# Shaping a minibinder for a Flavobacteriaceae protein

Let's begin with an isoleucine. It sits on a loop between a phenylalanine and a glycine, offering an oily foothold on our target, a carboxypeptidase-like regulatory domain-containing protein from Flavobacteriaceae.

Here is the target: MKNCKKTTLILLILIFQKSFGQENIITGKVVDNQLTELPMALIKCGSKIIDTTDFSGNFKFKLTPEIKKITIEFIGFDSETITISGNCNVIEVVMLESGIYDFVSLKTAERKRNRRRNKLLPKLYAEAYQKKIFRNEKPCW

And here is our starting 73-residue minibinder: NPEEEREEYIYTAQVGLFAIIALLEKANADDPEVREILAEAREVYDEALKSRDPEMEKKAIKVIRKGRRALRQ

The predicted pose of the binder on its target:
């Protein structure tokens, strides 16, 4: 029993290594405003593409300390920017097709986009949950 | 940087066109509407690989939306 300190130290090192490696995966799902899966959407950190959605609209990447925020992009849709939090490792997103904002300022277009988001998204997230498309009733992000 | 932003938009259009072509190819190709949209998407994709025309983004969005509507029917 005089070597218990060595055994305890080795065990703590092994436990420490396993714990860090198992908690760093972000998963998610992207659908459009019809709640149809949105495949090949780009998952970006800054300008770097870190993943794309598969044919079921699913994505998955390893979280690193450098990844604080992601942007989800698909042509013809309003981009979604998500700040990564420690409580939110399943990211479920509804993306809205971009509106037509010809002949208005950028500030006016942004205001109209935000108003449309506030009007449409709560219902779409609730519907996605009701239909079992999403696991959560509200995005954790 | 406007030039980097333009290159990013062109790349996004190419990715979106590639995606819709792949989806339409997996759909039942016996549907004449699907075949016609697929042909249009392939033409727009080939053009997107060669062109930096601002109109290309609008063409891409238009055919992608057509394709997604057809896949939902």

Every structure and binding effect here is computed; nothing is measured.

That isoleucine is the target's Ile75. The binder's first helix lies along it and the target's Met40, Leu42, Ile49 and Phe55, while its third helix points arginines toward the target's Asp32 and Glu97. All mutations are in the binder, each mutant built on the best design so far.

## K26M/R65H

If you make K26M/R65H, predicted binding goes down. Lys26 rests on the target's Phe55, while Arg65 forms a salt bridge with Glu97 and hydrogen bonds to the Gly76 and Ser98 backbone. Histidine is shorter and mostly neutral, so it may lose that grip, but the mutant has no reliable pose to inspect.

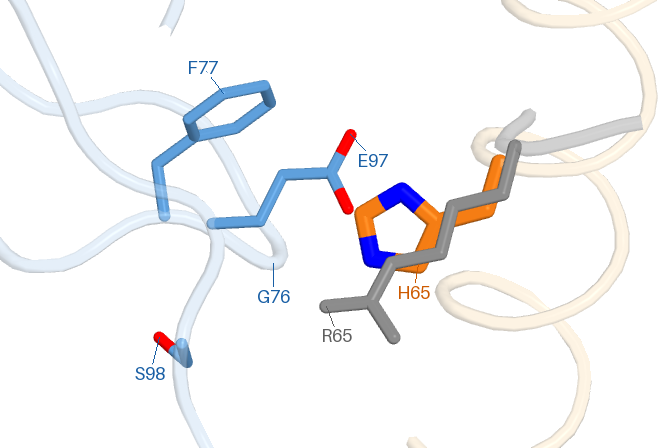
R65H near the target's Gly76, Glu97 and Ser98, with the old side chain gray, the new one orange and target residues blue. Each close-up shows one of several predicted models, with close polar atoms joined by dashes; the text goes by what most predictions agree on, which may be fewer bonds.

## Y11D/R68S

For Y11D/R68S, the computed call is strongly unfavorable. Tyr11 lies against the target's Ile49; Arg68 pairs with Asp32 and hydrogen bonds to the Glu37 backbone. Aspartate is a poor partner for isoleucine, and serine lacks arginine's charge and reach. Either could explain why the pose becomes uncertain.

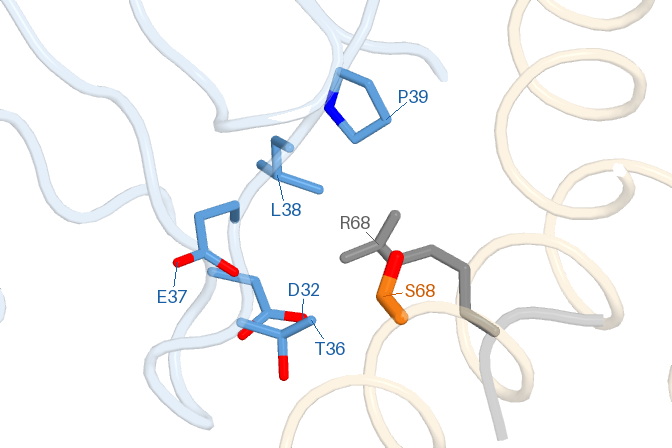
R68S near the target's Asp32 and Glu37.

## T12K/K58R

With T12K/K58R, we'd expect stronger binding than the starting design's. Thr12 touches the target's Ile75; lysine instead lays its chain on Leu42 and forms a salt bridge with Glu73. Elsewhere, the binder's Val15, Ala22 and Arg65 gain packing on Met40, Phe55 and Glu97, respectively. Position 58 has no lasting contact either way, so Lys12 is the likelier contributor, though untested alone. We carry both forward.

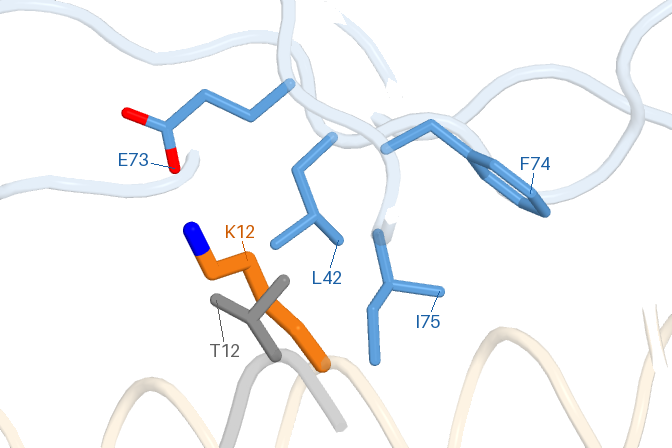
T12K beside the target's Leu42, Glu73 and Ile75.

## K12R/E57Q

The K12R/E57Q mutant is predicted to bind far less tightly than the best design so far. Arginine keeps the charge that Lys12 offers the target's Glu73, but has a bulkier tip. Glutamine neutralizes Glu57, which leans on the target's Ile75. Both changes look mild, and without a dependable pose the loss goes unexplained.

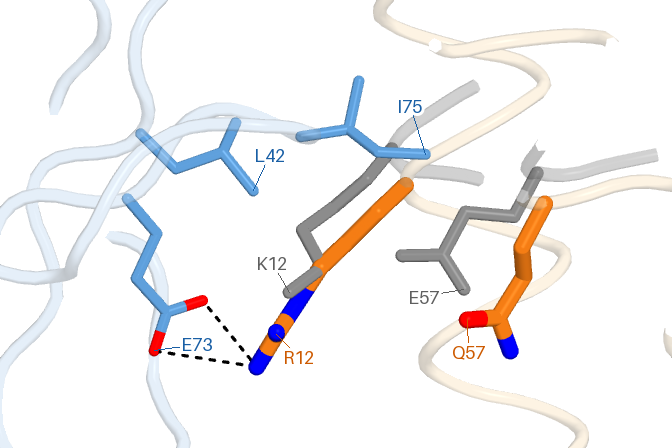
K12R/E57Q near the target's Leu42, Glu73 and Ile75.

## K26M/A60R

Make K26M/A60R, and modelled binding falls sharply. Lys26 only grazes the target's Phe55, and Ala60 its Ile75. Arginine may crowd that spot, though no clear pose emerges. Both mutants containing K26M fare worse, but neither isolates it.

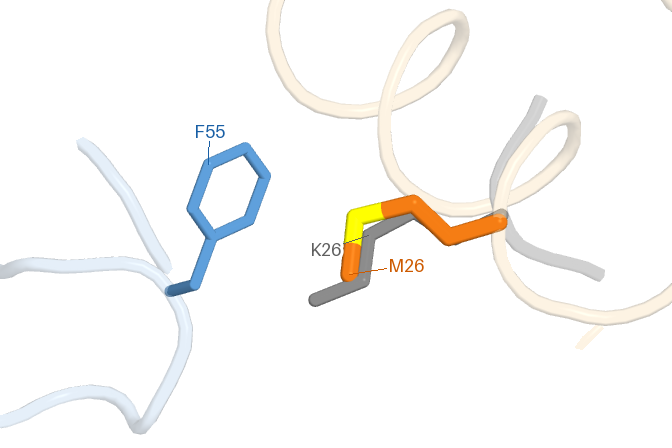
K26M near the target's Phe55, with the mutant laid onto the earlier design's pose.

## A13D/E57Y

The prediction for A13D/E57Y is very unfavorable. Ala13 brushes the target's Ile75, and Glu57 rests against it. A new charge and a bulky ring may be hard to accommodate around that isoleucine, but the mutant's placement is too uncertain to tell.

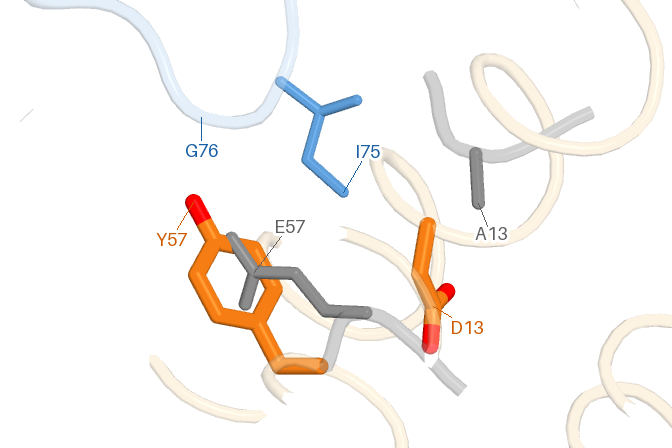
A13D/E57Y near the target's Ile75 and Gly76.

## I20V/A70V

For I20V/A70V, we'd expect binding to strengthen. Neither position holds a steady target contact before or after, so contacts don't explain the gain. The valines might adjust how the binder's own helices pack. We keep both.

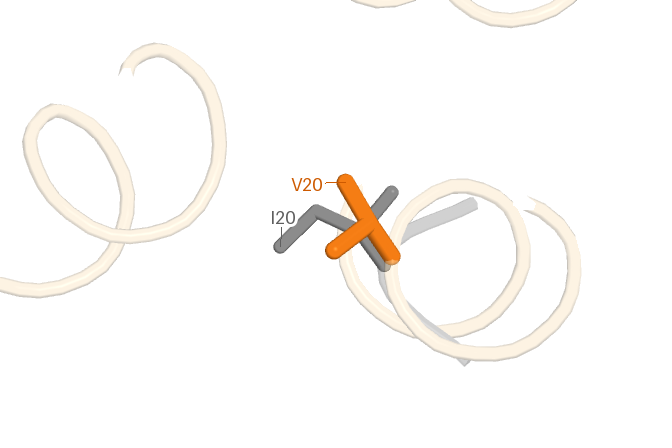
I20V, with no target residue close enough to draw.

## E8R/I61V

In the model, E8R/I61V binds much less tightly, and in a different pose. Glu8's salt bridge with the target's Lys44 is gone, and Arg8 merely skims Thr36. Position 61 leaves the target's Ile75 and Gly76 for Phe55. Repulsion between Arg8 and Lys44 could contribute to the move.

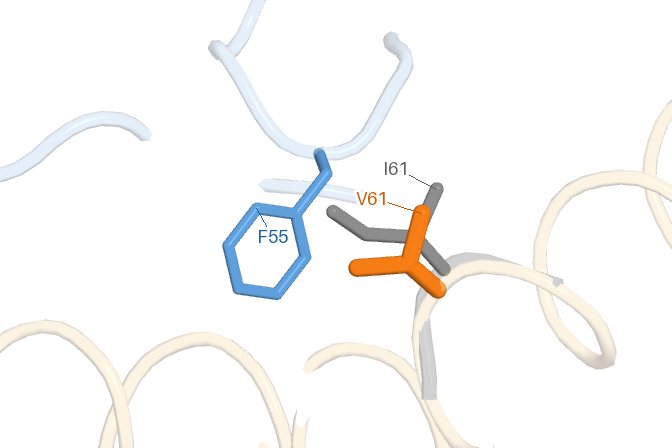
I61V near the target's Phe55, with the old binder laid onto the new pose.

## K12I/R65S

If you make K12I/R65S, predicted binding drops steeply. Neither replacement can form a salt bridge, as Lys12 does with the target's Glu73 and Arg65 with Glu97. Serine probably also falls short of the Gly76 and Ser98 backbone. No convincing pose remains.

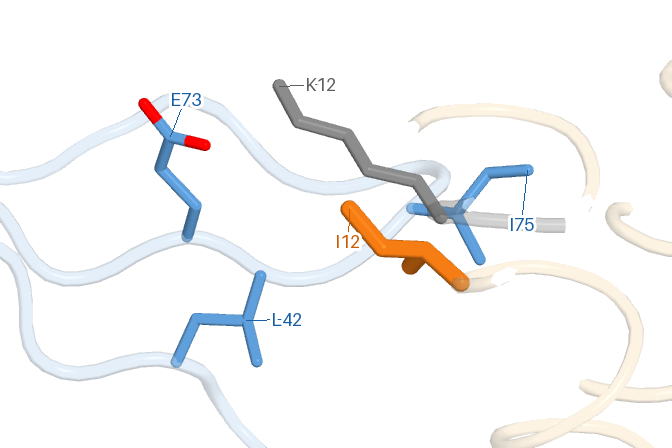
K12I near the target's Leu42, Glu73 and Ile75.

## V15F/R68M

V15F/R68M gets a strongly unfavorable computed verdict. Val15 sits against the target's Met40, where a ring may be too large. Methionine is long, but cannot reproduce Arg68's bonds to Asp32 and the Glu37 backbone. With the pose unresolved, both remain suspects.

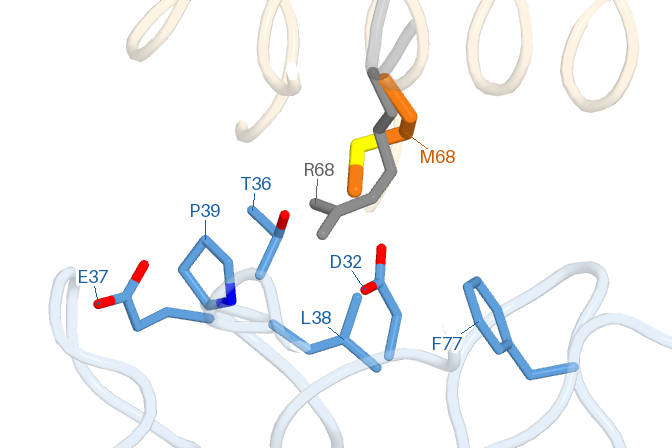
R68M near the target's Asp32 and Glu37, with the mutant laid onto the earlier design's pose.

## A13V/I64Q

From A13V/I64Q, we'd expect far weaker binding. Ala13 lightly touches the target's Ile75, and Ile64 both Phe74 and Ile75. Extra bulk and a polar amide may disturb this oily patch, though we have no trustworthy pose to confirm it.

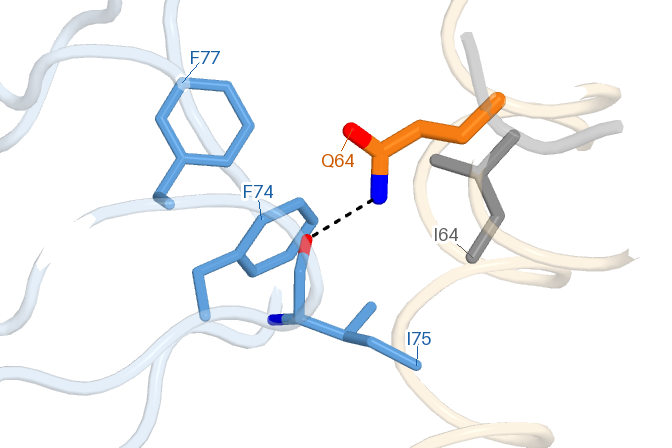
I64Q near the target's Phe74, Ile75 and Phe77.

## Y11F/I61T

The Y11F/I61T mutant is predicted to bind more tightly than the best design so far. Without its hydroxyl, the ring at 11 keeps the target's Ile49 and adds Leu42, plausibly a better match for these hydrocarbon side chains. The smaller Thr61 keeps Gly76 but gives up Ile75. We can't divide the credit, and both go forward.

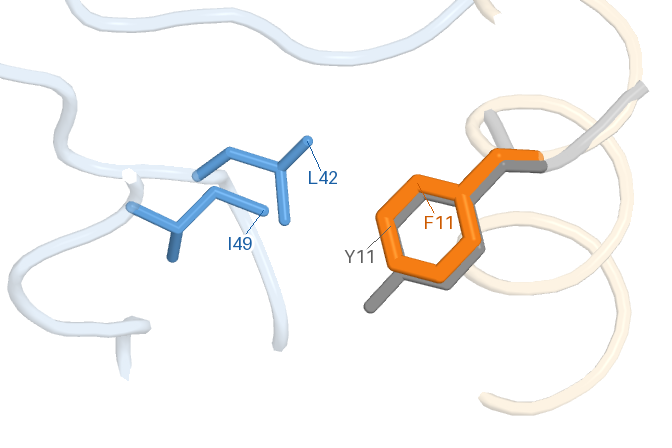
Y11F beside the target's Leu42 and Ile49.

## I37T/D46Q

Make I37T/D46Q, and modelled binding stays about the same. Both positions lie on the binder's second helix, with no persistent target contact before or after, which may explain the indifference. We leave these behind.

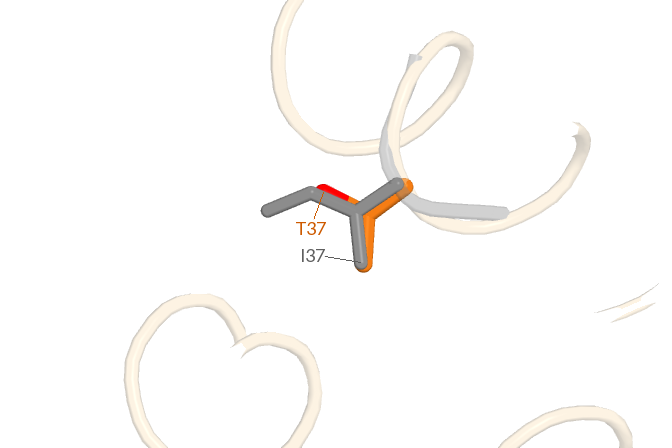
I37T, with no target residue near enough to show.

## A13F/G16A

For A13F/G16A, the computed call is heavily unfavorable. Ala13 grazes the target's Ile75, and Gly16 both Phe74 and Ile75. Both grow, and the model finds no secure pose. Every larger residue tried at 13 accompanies a large loss, suggesting tight space, though each comes with another mutation.

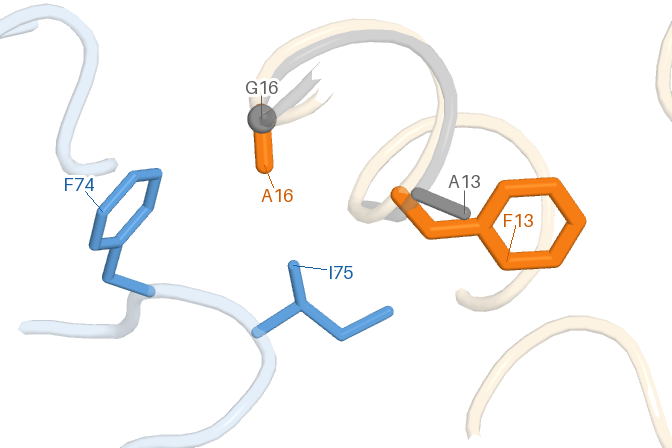
A13F/G16A near the target's Phe74 and Ile75.

## D53S/M56L

With D53S/M56L, we'd expect binding on par with the best design so far. Position 53 is in a binder loop and 56 in the third helix; neither engages the target steadily, old or new. We keep neither mutation.

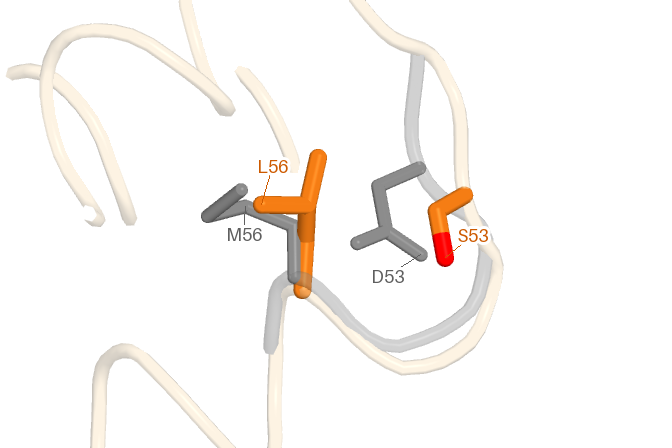
D53S/M56L, with no target residue close enough to draw.

## R65H/R68F

The R65H/R68F mutant is predicted to bind far less tightly. His65 still touches the target's Glu97 and hydrogen bonds to Gly76, but loses the salt bridge and the Ser98 bond. Phe68 trades bonds to Asp32 and Glu37 for packing on Leu38, Phe74 and Phe77. Elsewhere, the binder's Ala19 gains Phe74, Arg72 pairs with Glu97, and Phe11 loses Leu42. The new contacts apparently cannot replace the arginines' polar network.

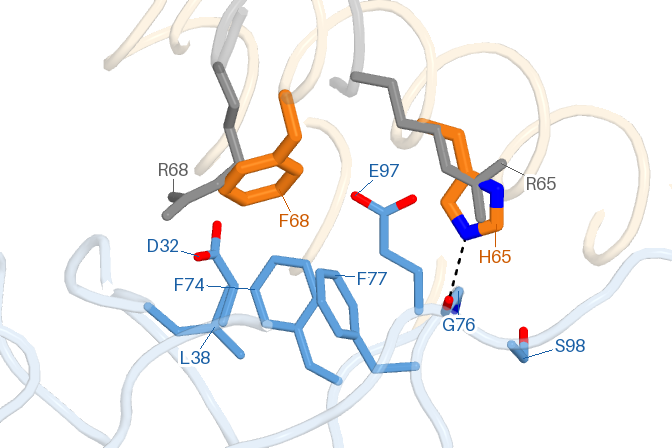
R65H/R68F among the target's Asp32, Leu38, Phe74, Gly76, Glu97 and Ser98.

## E8W/L23I

If you make E8W/L23I, predicted binding goes down a long way. Trp8 spreads over the target's Leu42, Lys44, Ile49 and Glu73 and hydrogen bonds to Glu73, but sacrifices the Lys44 salt bridge. Ile23 keeps Phe55 and adds Pro39, while the binder's Ala22 loses Phe55. As with E8R, the missing salt bridge may matter; here, extra packing doesn't make a better design.

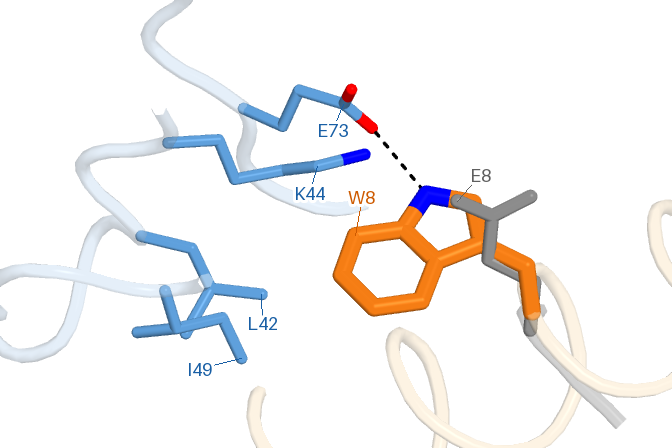
E8W among the target's Leu42, Lys44, Ile49 and Glu73.

## The best design overall

Our best design carries Y11F/T12K/I20V/K58R/I61T/A70V. It has a confidently modelled interface and is predicted to bind far better than the start.

Its sequence is: NPEEEREEYIFKAQVGLFAVIALLEKANADDPEVREILAEAREVYDEALKSRDPEMERKATKVIRKGRRVLRQ

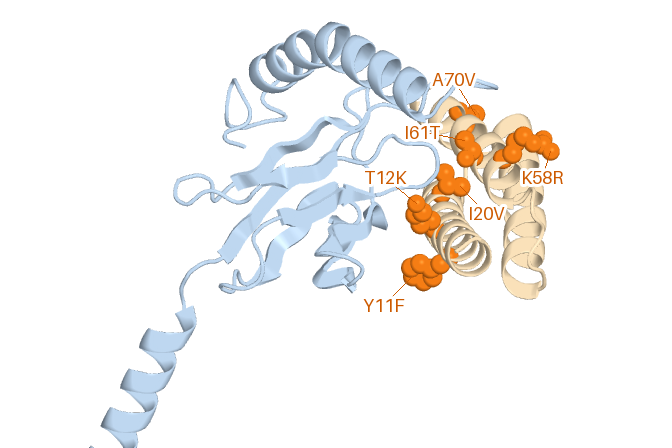
The final complex, with the target pale blue, the binder pale orange and side chains that differ from the start as orange spheres.

## What this target wants

Remembering that these mutations come in pairs, the predictions favor oily packing held in place by matched charges. On the binder's first helix, that means Glu8 opposite the target's Lys44, Lys12 reaching Glu73, and Phe11 over Leu42 and Ile49. The binder's Val15, Phe18 and Ala19 cover Met40, while Ala22 and Leu23 meet Phe55.

On the third helix, Glu57 and Thr61 rest on the target's Ile75 and Gly76. The predictions favor long, positive arginines at 65, for Glu97 and nearby backbone, and at 68, for Asp32 and the Glu37 backbone, with Arg72 also pairing with Asp32.

They argue against trading those salt bridges for packing, adding bulk at binder positions 13, 15, 16 and 60, or putting a polar side chain at 64. Around the target's Ile75, they favor leaving the binder's small residues small.